The target was the putative NAD(P)H-dependent FMN-containing oxidoreductase YwqN from Eubacteriales.

Target sequence: MKKYIIITGSPRKEGNSDNIATQCESQLKKAGFEVEIFRIEDKEIGSCQACEHCKTHDGCVQKDDASAVIEELKHCAGAVFVAPIYFGNVPGTCKVLTDRFYSMFNPAKGMATPDPAKKLGIVLTCGGSPEEAVRPAGEFINTCFALAGFGDHKTLVFPGENPKDAFAGNADYQKQVAELGKWLAE

Starting nanobody, numbered sequentially like the target: EVQLVESGGGLVQPGGSLRLSCAASGVTSSDKVGGWFRQAPGKGREFVATHTNVLGVERTNYADSVKGRFTISRDNAGNSVYLQMNSLRAEDTAVYYCLFFLFYFEGGFRIYIYWGQGTQVTVSS

A model of the two together, with the target as the first chain:
Amino acid sequence: MKKYIIITGSPRKEGNSDNIATQCESQLKKAGFEVEIFRIEDKEIGSCQACEHCKTHDGCVQKDDASAVIEELKHCAGAVFVAPIYFGNVPGTCKVLTDRFYSMFNPAKGMATPDPAKKLGIVLTCGGSPEEAVRPAGEFINTCFALAGFGDHKTLVFPGENPKDAFAGNADYQKQVAELGKWLAE
Amino acid sequence: EVQLVESGGGLVQPGGSLRLSCAASGVTSSDKVGGWFRQAPGKGREFVATHTNVLGVERTNYADSVKGRFTISRDNAGNSVYLQMNSLRAEDTAVYYCLFFLFYFEGGFRIYIYWGQGTQVTVSS
């Protein structure tokens, strides 16, 4: 059975990011995928120490939840990344994780083969920011996942989502996530 | 903006050859992965071949099903990739899509992903 990994970057339990992840999980399971939810806030993730071990050895020297999920991302069928925009970008804990993706950038040793069938869904919630102000965060997330061979992506931006339960009350956003789930399962 | 244009598809008999071309316009990076992906009717998408040139390191990769029959190449600038398909079989019938990962290092690290609209290859008597 092929596996999807859903990564959430919100510190608020059962908030918008978690509700979006739960909907994606349900849809992907109905489509026949195994699904794992990786809540960054619940994980033990060390910062990249700039040691460069990963350039001369197989993977990062740190063996924690970041190195584990990175290994799964190399072999999974697809992924979803869900996070709020805090003060202009994804929360800092997301950056701690994506810094560890540096371990996958190694032209000399070889990098993941691009695979357009390996899809990434990105869902970013925000307050009043226009989509163009949020787009660079999504582009960087896609760059990080491209190192694991994700060759296609779609990004949803949901403004007006500062209240904790705003997604649960927004049928239009729920419909857009349903459309994303359909595309991920194709 | 970056646009990809595939060409070279068509109808060919088993055992024949075709050469696919993909021209990328609007590309400003010299660091890229260029390649081919295919989808047969009613089936999932399948990797075919890539040519990687990133930070001066060149590599090619092929799907096992096409090794020895298909050859990927590029022009000197790397803005076009080619797929020479020899000894074609009925199972090679598919829409062939080209793709590029464009790597940018100045102004912050970014990878942008583009893929074409596809070109039909039909291998039939």

All structures and changes in binding described here were computed, not measured.

## L55D

L55, in the binder's CDR2, packed against target F105. Against the starting design, the first baseline, the L55D variant was predicted to lose heavily on affinity. D55 made no stable contact, and binder V33 and R110 also lost their packing on the target. A short, charged side chain was probably a poor partner for an aromatic ring.

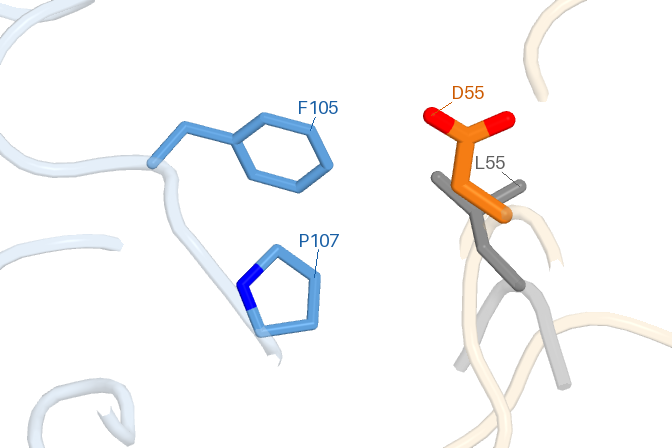
L55D near target F105 and P107, with the old side chain in gray, the new one in orange and target residues in blue. These views use one predicted model apiece and draw its polar contacts as dashes; a bond that most other predictions lack is treated as absent in the text.

## R110Y

Binder R110, in CDR3, lay against E139 and F140 of a target helix. For the R110Y variant, predicted affinity declined. The tyrosine only grazed target E139, F140 and T143, and several packing contacts elsewhere disappeared. Arginine's flexible chain and positive charge likely suited the acidic E139 better than a rigid, neutral ring did.

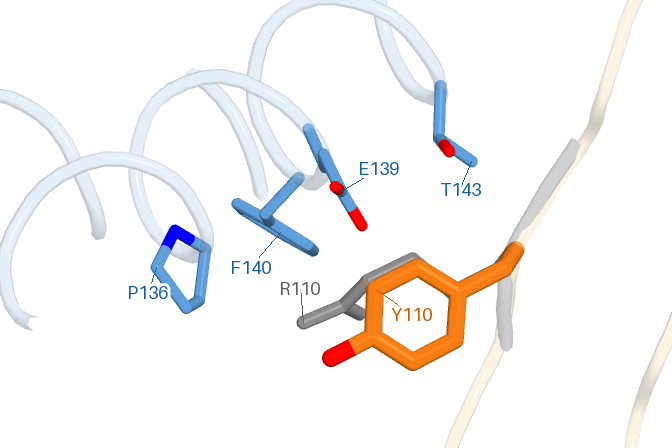
R110Y with target P136, E139, F140 and T143.

## R59K+I111E

In CDR2, binder R59 hydrogen-bonded to the backbone of target P107 and A108 and touched G110. In CDR3, I111 packed on target T143, A146 and L147, and its backbone hydrogen-bonded to T143. With R59K+I111E installed, the nanobody was predicted to be a far inferior binder. No reliable binding mode emerged. Glutamate would put a charge on a largely nonpolar patch, and lysine offers fewer hydrogen bonds than arginine, but the two effects could not be separated.

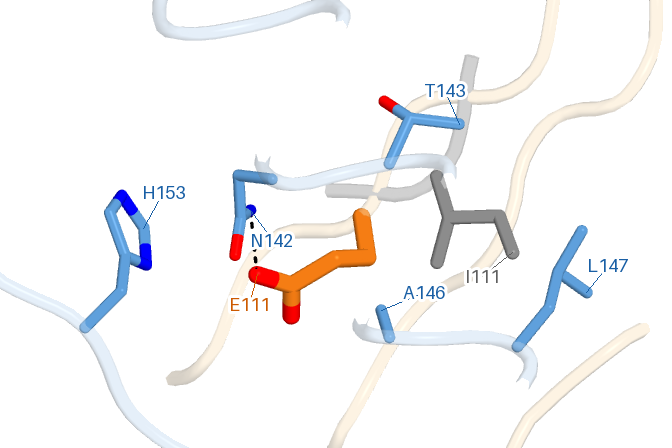
I111E with target N142, T143, A146, L147 and H153.

## L99N

Binder L99, at the base of CDR3, rested on P114 in a target loop. Carrying L99N, the modelled complex appeared far less stable than the baseline. The nanobody could not be placed on the target with confidence. A proline ring offers a nonpolar surface, so an amide here may have given up hydrophobic packing without finding a polar partner.

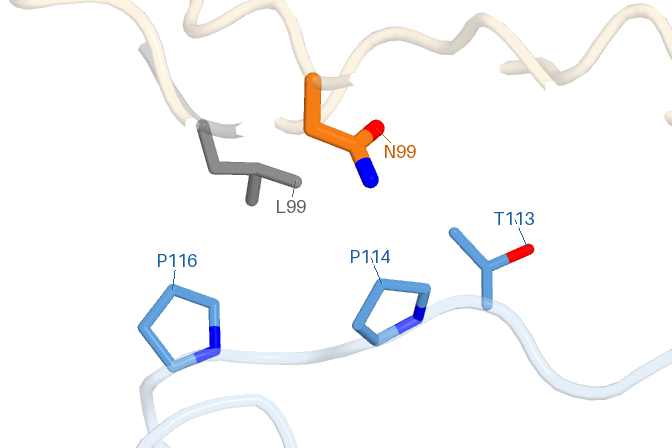
L99N with target T113, P114 and P116.

## F103V

Binder F103, in CDR3, packed against target F105 and M111. When F103V was applied, predicted binding went down. V103 held no consistent contact, and binder V33 and F101 lost contacts too, although binder F37 picked up target T113. Valine was presumably too short to reach the two hydrophobic side chains.

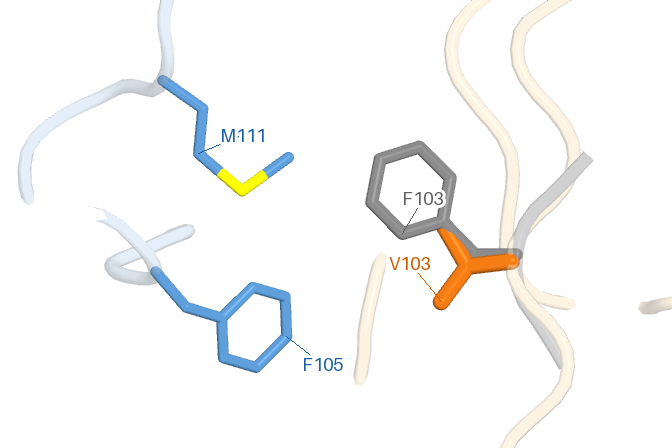
F103V with target F105 and M111.

## V57Y+L99F

Binder V57, in CDR2, sat against target P107 and A108, while L99 sat on target P114. Against the baseline, the V57Y+L99F variant won on predicted affinity, and both substitutions were carried forward.

Y57 and F99 kept the same partners. Elsewhere, binder R110 gained a salt bridge with target E139 and a hydrogen bond to the backbone of P136. Aromatic rings stack well on proline, which may explain the gain and would fit the loss with asparagine at 99. Neither substitution was tested alone, so neither could be given the credit.

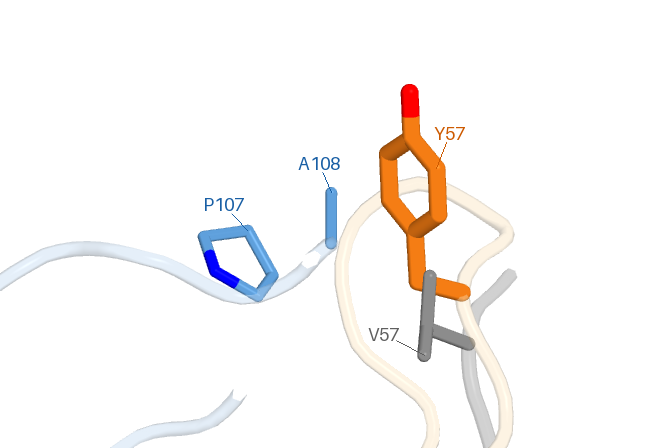
V57Y with target P107 and A108.

## F109G

In the new baseline, F109 of the binder's CDR3 touched target F105, T143 and L147. For the F109G variant, computed affinity fell sharply. Glycine barely reached T143, the binder shifted on the target, and its R110 lost the new salt bridge and hydrogen bond. The ring had probably braced CDR3 between the target's loop and helix, and glycine's flexibility may have added to the cost.

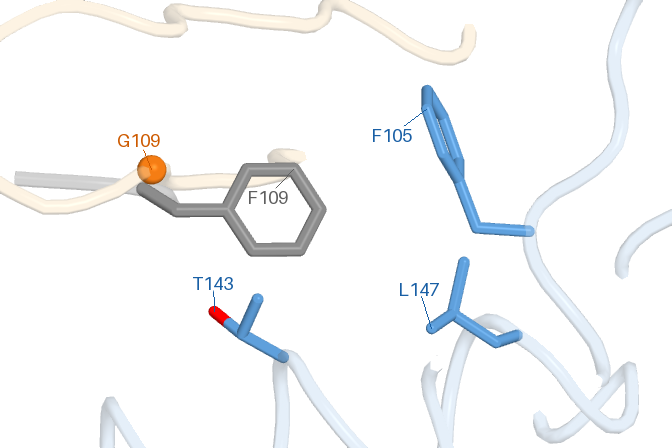
F109G with target F105, T143 and L147.

## F103Y

Binder F103 packed on target F105 in this baseline. With F103Y installed, the nanobody was predicted to be a roughly equivalent binder, and the baseline was kept. Y103 touched both target F105 and M111. Taken with the valine result, this suggested that a large ring mattered here, while a hydroxyl made little difference.

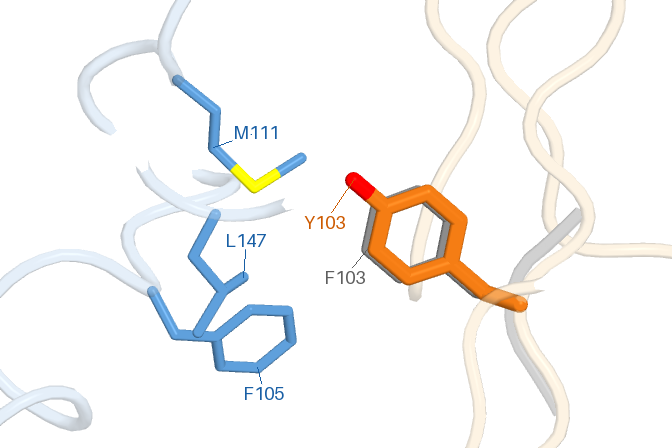
F103Y with target F105, M111 and L147.

## L55F

Binder L55 still lay against target F105. Carrying L55F, the complex was predicted to be much less stable than the baseline. F55 kept that contact, but binder F109 lost target F105 and L147, and binder F101 lost target G151. The larger ring may have crowded the CDR3 residues gathered around target F105. Given the aspartate result, this position seemed to need both nonpolar character and moderate size.

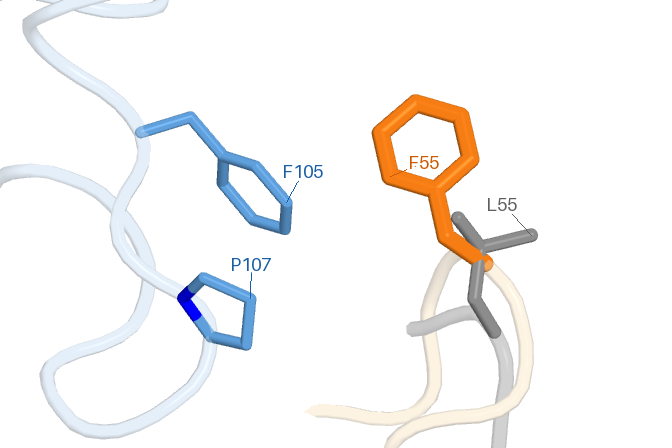
L55F with target F105 and P107.

## F101L+F109H

In CDR3, binder F101 contacted target P114, A146 and G151, and F109 contacted target F105, T143 and L147. When F101L+F109H was applied, predicted binding dropped steeply. The modelling gave no dependable arrangement of the complex. Histidine is more polar than phenylalanine, and leucine has less reach, so either or both could have been responsible.

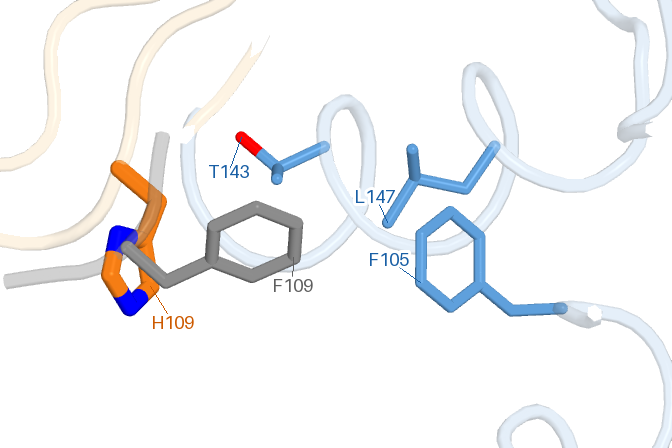
F109H with target F105, T143 and L147.

## F101M

Binder F101 spanned the target's loop at P114 and its helix at A146, and also touched G151. Against the baseline, the F101M variant came out ahead on predicted affinity. It became the new baseline, with V57Y and L99F retained.

M101 kept target P114 and A146 but not G151. Binder I113 traded target G151 for P114, binder W115 also reached P114, and F99 added target T113. Binder F109 lost target L147. Methionine, unbranched and more pliable than phenylalanine or leucine, may have let its neighbours settle more closely around the proline.

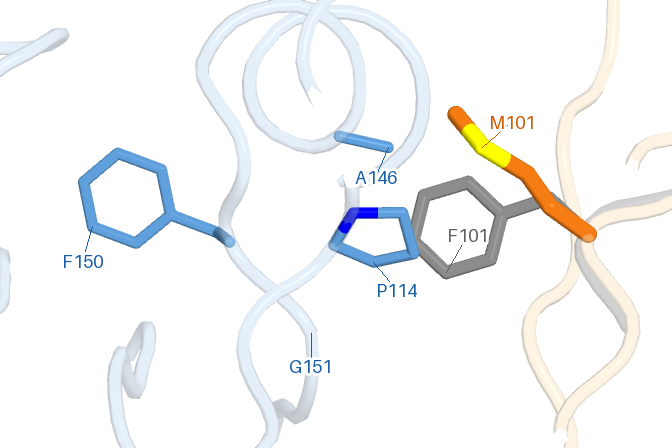
F101M with target P114, A146, F150 and G151.

## T50A

Binder T50, in CDR2, only brushed target T113. For the T50A variant, predicted affinity held about steady, and the substitution was not kept. Alanine made similarly faint contact, and binder F37 lost its packing on T113. The threonine side chain apparently contributed little.

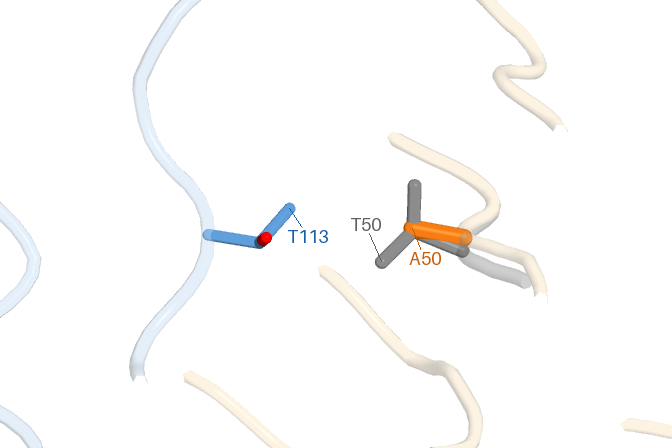
T50A with target T113.

## F109N+Y112S

Binder F109 now packed on target F105 and T143, and Y112, also in CDR3, hydrogen-bonded to target E139. With F109N+Y112S installed, the nanobody was expected to be a much poorer binder. N109 scarcely touched T143, and S112 had no lasting contact. Binder R110 also lost its hydrogen bond to target P136 and its packing on F140. The loss resembled that with glycine at 109, suggesting that the missing phenylalanine was again costly, though serine may have contributed.

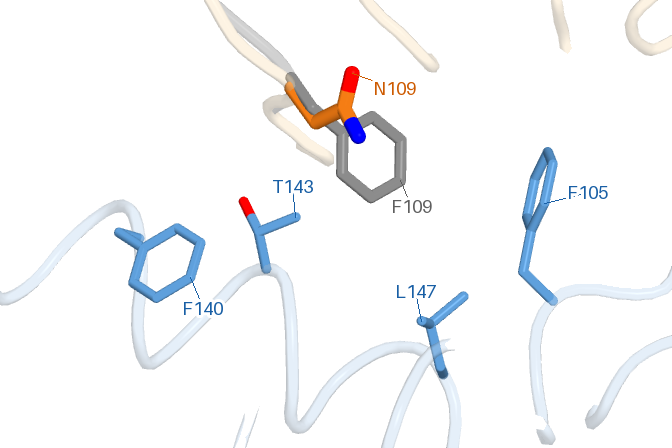
F109N with target F105, F140, T143 and L147.

## R110T

Binder R110 formed a salt bridge with target E139, hydrogen-bonded to the backbone of P136 and packed on E139 and F140. Carrying R110T, the modelled complex looked less stable than the baseline. Threonine made only glancing contact with target T143, and binder Y112 lost its hydrogen bond to E139. Since both a large and a small neutral replacement did worse, arginine's combination of reach and charge was the likely advantage.

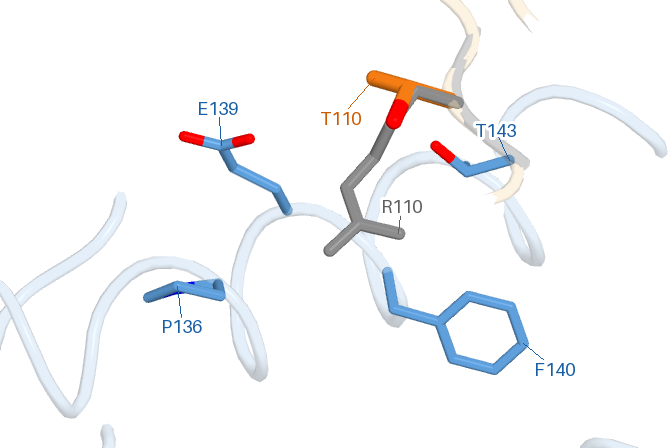
R110T with target P136, E139, F140 and T143.

## Y112F

The hydroxyl of binder Y112 was hydrogen-bonded to target E139. When Y112F was applied, predicted binding stayed essentially flat, and the baseline stood. F112 had no persistent target contact. The hydrogen bond therefore seemed dispensable, perhaps because binder R110 already engaged the same glutamate.

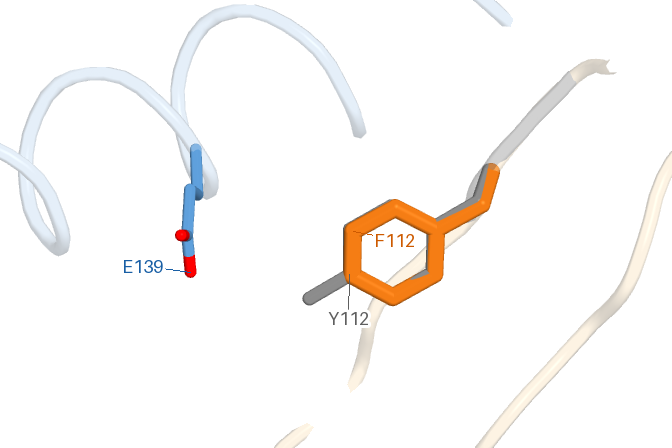
Y112F with target E139.

## Final design and target preferences

The best design was V57Y+L99F+F101M. It was predicted to bind far better than the starting nanobody, with a confidently modelled interface.

Final sequence: EVQLVESGGGLVQPGGSLRLSCAASGVTSSDKVGGWFRQAPGKGREFVATHTNVLGYERTNYADSVKGRFTISRDNAGNSVYLQMNSLRAEDTAVYYCFFMLFYFEGGFRIYIYWGQGTQVTVSS

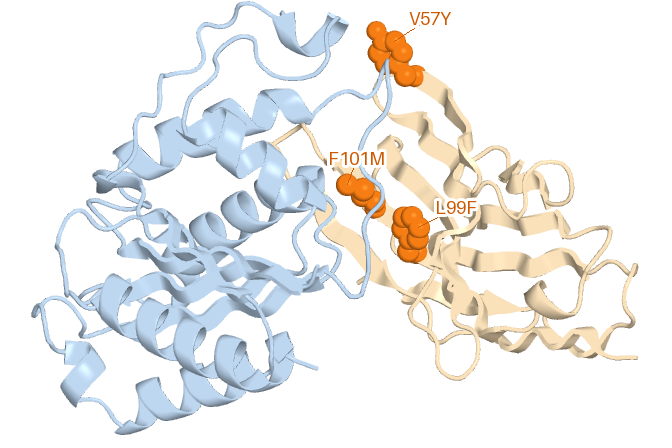
The final complex, with the target in pale blue, the binder in pale orange and side chains that differ from the start as orange spheres.

The predictions favored mostly hydrophobic coverage of the target's loop from F105 to P116 and the adjoining helix. Around target F105, they favored leucine at binder 55, phenylalanine or tyrosine at 103, and phenylalanine at 109. Around target P114, they favored methionine at binder 101 and a large nonpolar residue at 99, supported by binder F37, I113 and W115. Phenylalanine at 99 was beneficial as a pair with tyrosine at 57, which lay on target P107 and A108.

On the helix, the preferred partner for target E139 was arginine at binder 110. Binder I111 covered target T143, A146 and L147, although its importance, like that of R59, was never isolated. Binder positions 50 and 112 tolerated conservative substitutions.

The predictions argued against polar or charged side chains on the nonpolar patches, small residues at binder 103 or 109, extra bulk at 55, and losing the arginine at 110.